# Designing a minibinder for an Acinetobacter integrase core domain

How can a small protein cover a surface where greasy side chains lie among charged and polar ones? The target, an integrase core domain protein from Acinetobacter, poses this problem across strands, loops and a neighbouring helix.

Target sequence: MDRQFTVTQPNKVWTTDITYIRTKQGWLYLCVMLDLFSRRIVGWQTSHRIDRQLVCDTFNYAMARQGYPTGVMVHSDQGSQYFSRDFRALLLTNDCTQSMSRSLAQYTAHVGIMQ

Starting binder, 94 residues: MSEEEEEENVIRVYIYDDGRIRIEAGGKSKEYDYEKDYEKIVEELRELIRKRKDPLLIFELINGDEVAEIALNMDEEMAVEMFERLSKYLLESQ

All structures and binding outcomes here are computed predictions, with no affinity measurements behind them. Each mutant is compared with the parent sequence, the best design up to that point, and every replacement is in the binder.

## 1. M78W

Does M78W favour or disfavour binding? It is predicted to disfavour it. The binder's helical Met78 nestles against target Ile41, Val42, Trp44 and Arg65. The mutant has no reliable placement, perhaps because a rigid indole cannot fit where flexible methionine does.

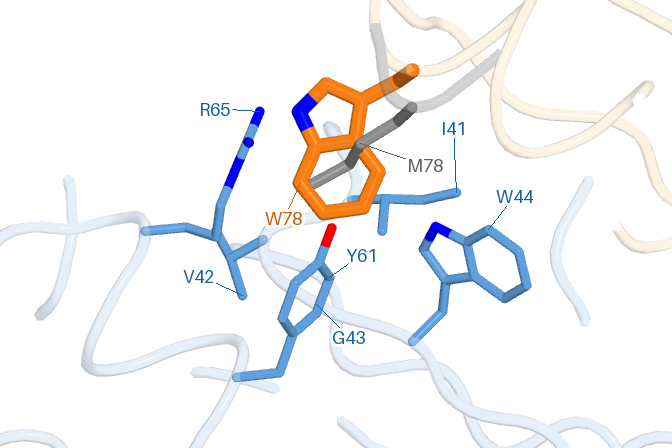
M78W (old side chain gray, new orange) with target residues in blue, including Ile41, Val42, Trp44 and Arg65. Throughout, dashed lines are the polar contacts of just the one model drawn; the discussion ignores those that don't recur across predictions.

## 2. L61I

Does L61I make the binder stick better? No, predicted binding stays roughly level, so leucine remains. Both isomers reach from a binder strand to target Ile21, suggesting that either hydrophobic shape serves.

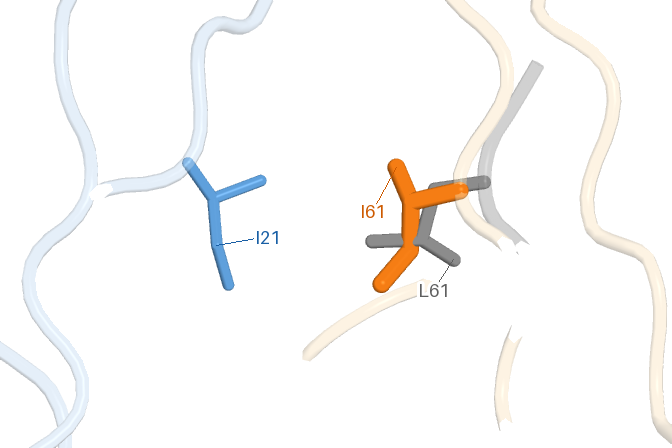
L61I with target Ile21.

## 3. Y89N

What does Y89N do to binding? It enhances modelled binding and enters the parent sequence. The binder's helical Tyr89 lies against target Leu28 and His48, while the smaller asparagine keeps only Leu28. The contacts do not explain the gain.

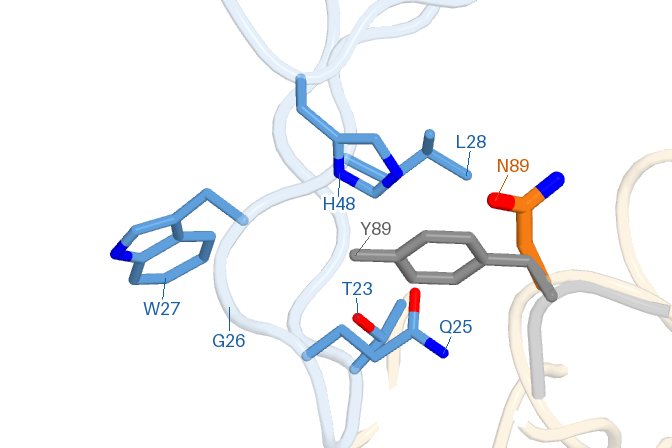
Y89N with target residues including Leu28 and His48.

## 4. V67G + E69R

Would V67G + E69R hold the target more firmly? Yes, more firmly in the prediction, and both replacements are kept. Neither strand position makes steady target contact before or after, so the cause is unclear and neither replacement can take the credit alone.

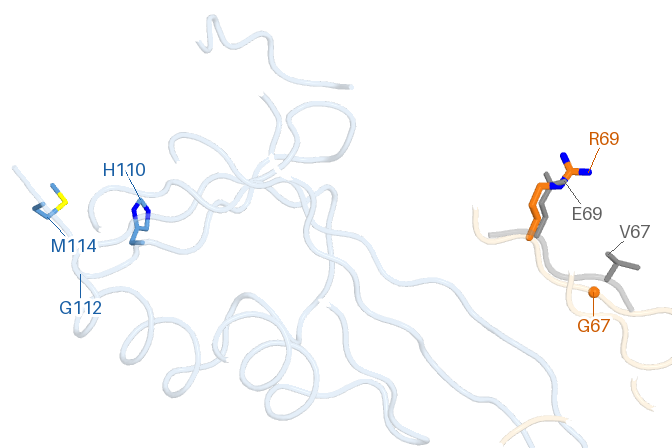
V67G + E69R with target His110, Gly112 and Met114.

## 5. I70L + D75L

Does binding drop with I70L + D75L? Yes, predicted binding drops steeply, and the complex cannot be placed reliably. In the parent sequence, strand residue Ile70 touches target Leu30, and loop residue Asp75 forms a salt bridge with target Arg65. Leucine cannot supply that charge, a plausible cause, although I70L may contribute.

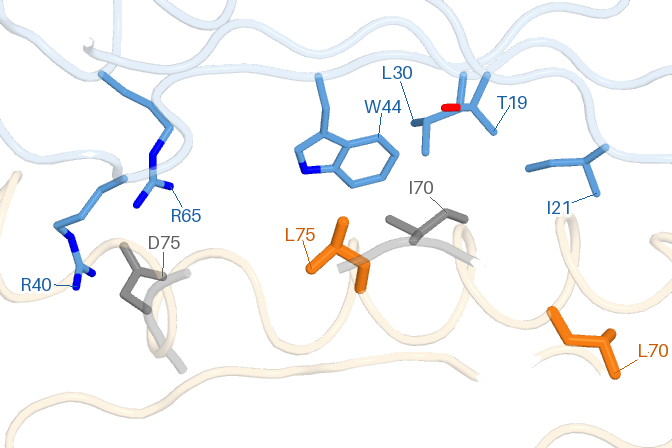
I70L + D75L, laid onto the earlier design's pose, with target residues including Leu30 and Arg65.

## 6. L72D

Is it true that L72D costs binding? True, a large loss is predicted. The binder's strand residue Leu72 grazes target Val32, Leu34 and Ile41. Aspartate meets target Arg40 and hydrogen-bonds to the Ile41 backbone, but binder Asn73 loses its backbone bond to Ile41, and Arg85 its bond to target Thr46. A charge beside this greasy patch probably unsettles the interface.

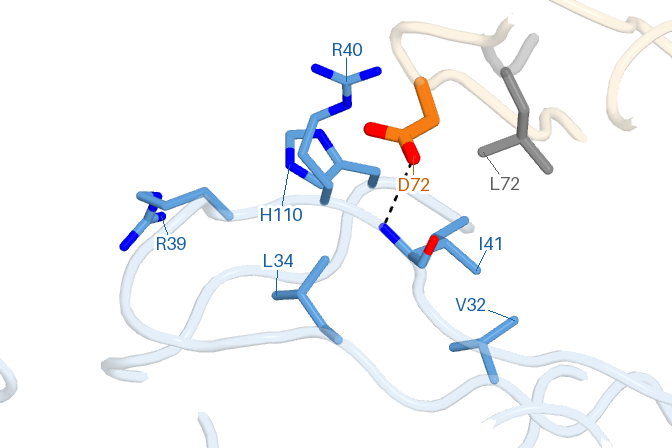
L72D with target residues including Val32, Leu34, Arg40 and Ile41.

## 7. E81V

Is E81V favourable or unfavourable for binding? It is computed to be unfavourable. The binder's helical Glu81 rests on target Trp44 and hydrogen-bonds to target Tyr61. Valine keeps the tryptophan contact but has no polar tip, which suggests that the hydrogen bond matters.

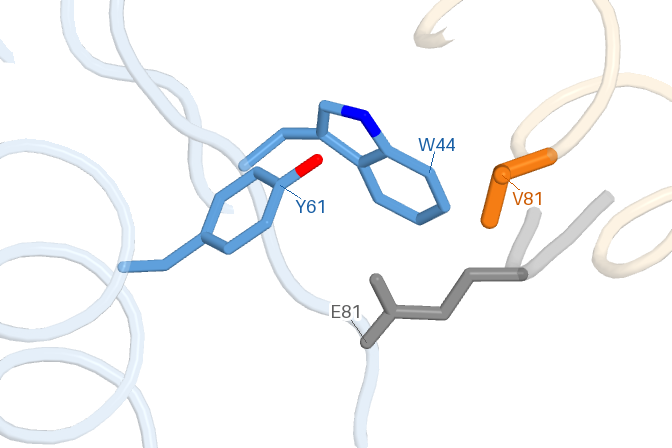
E81V with target Trp44 and Tyr61.

## 8. M78H + E81D

Does M78H + E81D improve the binder's grip? No, it makes predicted binding much worse. Binder His78 hydrogen-bonds to target Arg65 but gives up methionine's contacts with Val42 and Trp44. The shorter Asp81 loses the bond to target Tyr61, and binder Asp75 loses its salt bridge. Either replacement could be responsible.

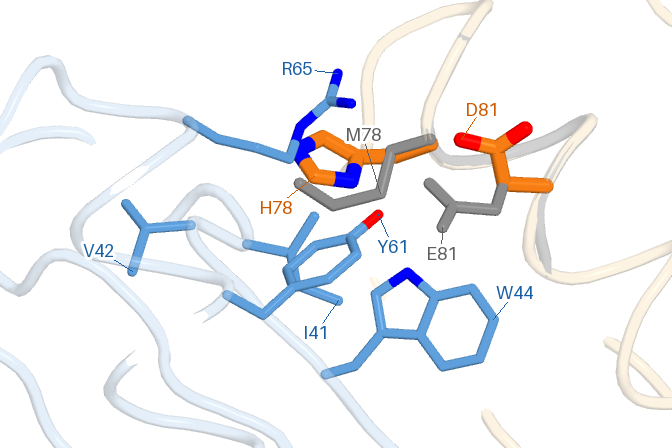
M78H + E81D, with the old binder laid onto the new pose, beside target residues including Trp44, Tyr61 and Arg65.

## 9. R85Y

How does R85Y affect binding? It severely impairs modelled binding and leaves no trustworthy arrangement. The binder's helical Arg85 lies along target Trp44 and hydrogen-bonds to Gln45 and Thr46. A stiff ring probably cannot reproduce arginine's reach and multiple donor groups.

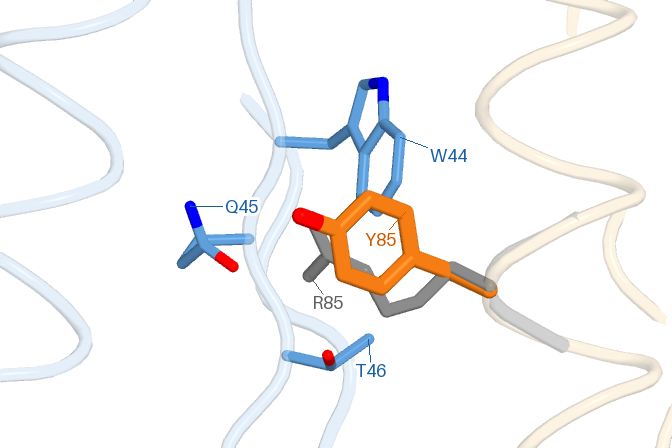
R85Y, laid onto the earlier design's pose, with target Trp44, Gln45 and Thr46.

## 10. N63F + L91I

Would the binder hold on more tightly with N63F + L91I? Yes, a tighter hold is predicted, and both join the parent sequence. On the binder's strand, Phe63 trades asparagine's hydrogen bond to the target Arg22 backbone for contact with Arg22, Thr23 and Lys24. The ring may suit their hydrocarbon portions. Helix position 91, previously without steady contact, gains a backbone hydrogen bond to Lys24, and binder Glu66 gains a salt bridge to Arg22. The replacements' separate contributions are unknown.

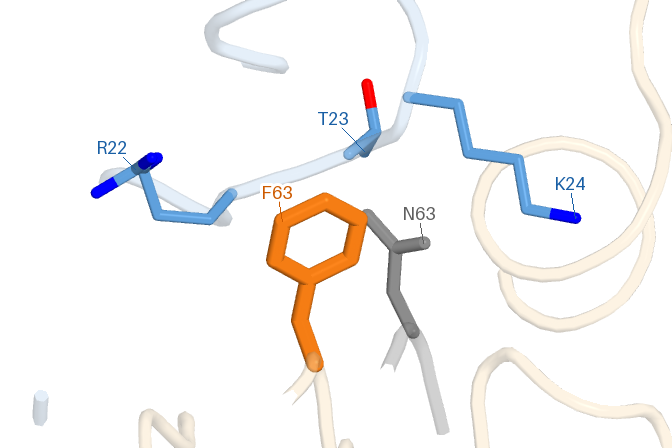
N63F with target Arg22, Thr23 and Lys24.

## 11. R85Q

Does binding fall with R85Q? Yes, it falls sharply in the model. Binder Gln85 still touches target Trp44 but loses arginine's hydrogen bonds to Gln45 and Thr46. As with tyrosine, a polar group alone seems insufficient without arginine's length and charged tip.

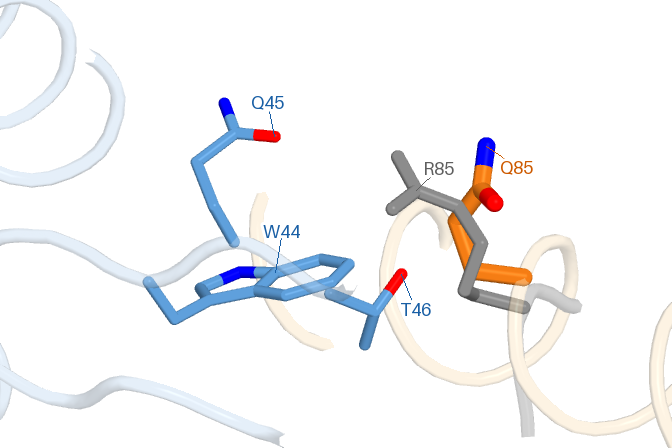
R85Q with target Trp44, Gln45 and Thr46.

## 12. E66K + M74Q

Would it be true to say that E66K + M74Q sacrifices binding? True, much of the predicted binding is lost. The binder's strand residue Glu66 pairs with target Arg22, whereas lysine makes no steady contact. In the loop, Met74 brushes target Arg40 and Ile41, and glutamine settles against Ile41. Charge reversal is the likelier cause, though it is not tested alone.

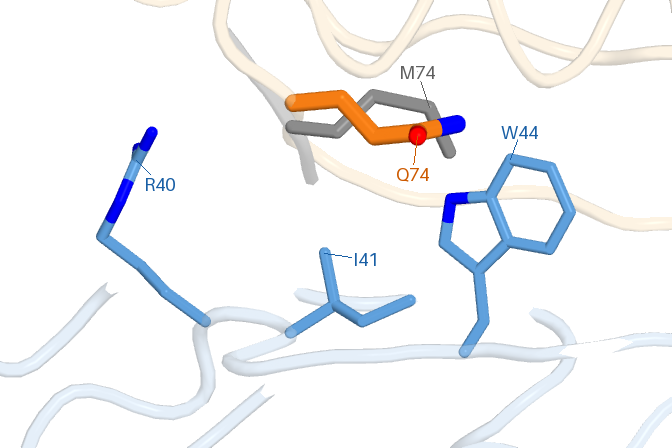
M74Q with target Arg40, Ile41 and Trp44.

## 13. L61Y + I91K

Does L61Y + I91K help or hinder binding? It is predicted to hinder it greatly. The binder's new Tyr61 keeps target Ile21 and adds Thr23, while Lys91 loses isoleucine's backbone bond to target Lys24. Ring bulk or repulsion between the lysines could be responsible.

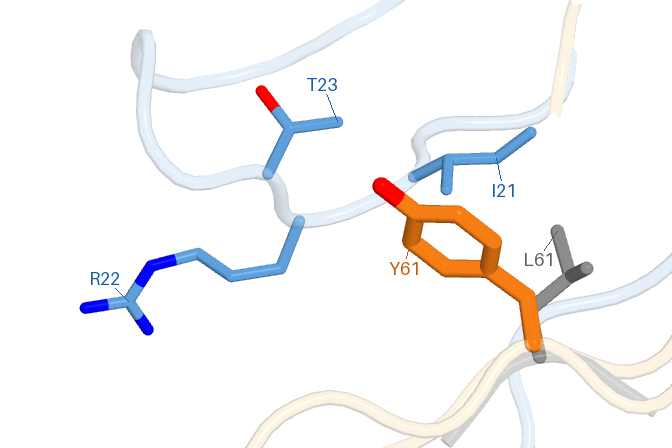
L61Y with target Ile21, Arg22 and Thr23.

## 14. E81H + L90M

Does the E81H + L90M mutant stick better? No, its computed binding is worse. Binder His81 only skims target Trp44 and lacks glutamate's bond to Tyr61. Helix position 90 goes from brushing target Arg22 and Lys24 to brushing Ile21 through Lys24. The missing bond echoes E81V, although L90M may share the blame.

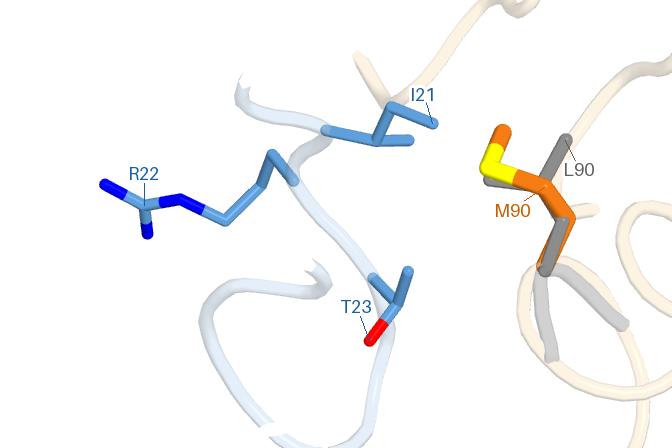
L90M with target Ile21, Arg22 and Thr23.

## 15. A68T

What effect does A68T have on binding? It enhances predicted binding and is carried forward. The binder's strand residue Ala68 only grazes target Tyr20, Ile21 and Met114. Threonine sits against target Ile113, and binder Ile70 gains contact with Ile21. The branched side chain may fill space better, and it also suits a strand.

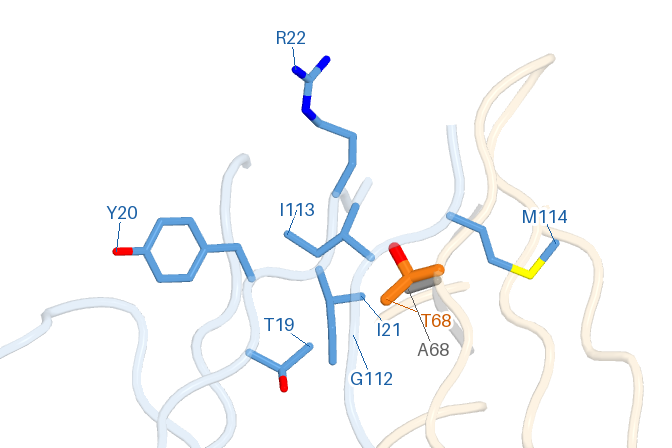
A68T with target residues including Ile21, Ile113 and Met114.

## 16. L90V

Would L90V give a firmer hold? No, the modelled hold is about as firm as before, so leucine stays. Both side chains touch the target only lightly, around Lys24. Backbone bonds from binder Gly67, Arg69 and Ala71 to target Met114, Gly112 and His110 disappear, with no evident net cost.

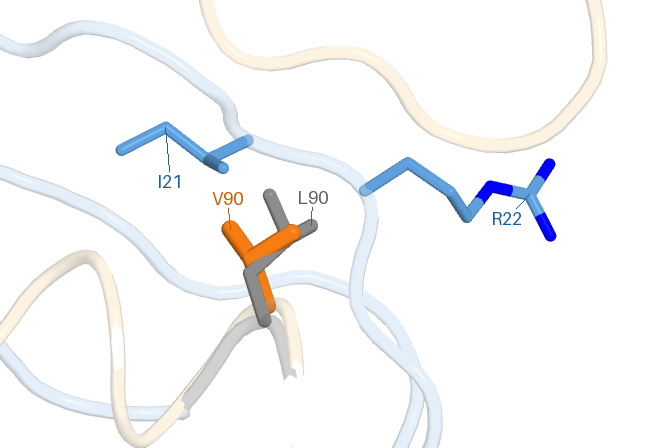
L90V with target Ile21 and Arg22.

## 17. S29A + I70A

Does binding decline with S29A + I70A? No, predicted binding holds steady, and the parent sequence is retained. Binder strand position 29 has no steady target contact either way. Ala70 just reaches target Leu30, where isoleucine meets both Ile21 and Leu30, and binder Ala71 loses its backbone bond to His110. Bulk at position 70 appears dispensable in this pairing.

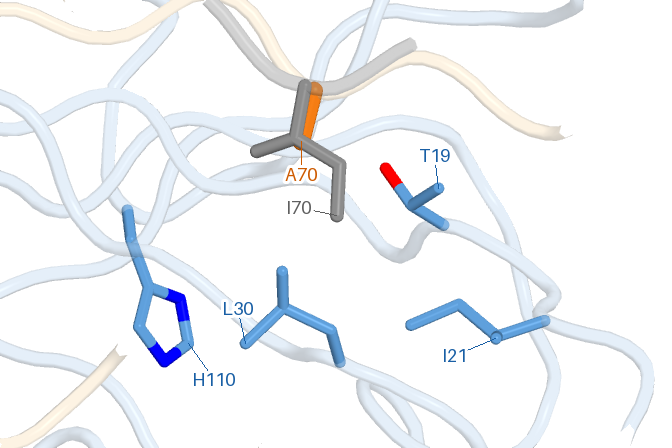
I70A with target Thr19, Ile21, Leu30 and His110.

## What this target wants

The best design is the mutant from trial 15, carrying N63F + V67G + A68T + E69R + Y89N + L91I. It is predicted to bind far better than the starting binder, with a confidently modelled interface.

Final sequence: MSEEEEEENVIRVYIYDDGRIRIEAGGKSKEYDYEKDYEKIVEELRELIRKRKDPLLIFELIFGDEGTRIALNMDEEMAVEMFERLSKNLIESQ

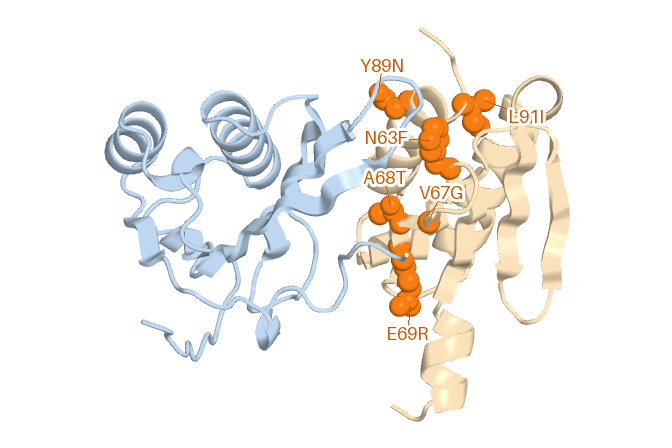
The final complex, with the target pale blue, the binder pale orange and side chains that differ from the start as orange spheres.

On the binder's helix, the predictions favour flexible methionine at 78 against target Ile41 and Val42, glutamate at 81 to reach target Tyr61, and arginine at 85 to span Trp44, Gln45 and Thr46. Small, polar asparagine is preferred to tyrosine at 89.

Along the binder's strands, they favour leucine or isoleucine at 61, threonine at 68 and hydrophobic leucine at 72. Phe63 with Ile91, and Gly67 with Arg69, are supported only as pairs. Binder Asp54, Glu66 and Asp75 meet target Arg40, Arg22 and Arg65, so acids there look worth keeping, though none is tested alone.

The predictions argue against rings at binder positions 78 and 85, aspartate at 72, and replacements at 81 or 85 that give up their hydrogen bonds. With less certainty, they also discourage lysine at 66 or 91 and tyrosine at 61.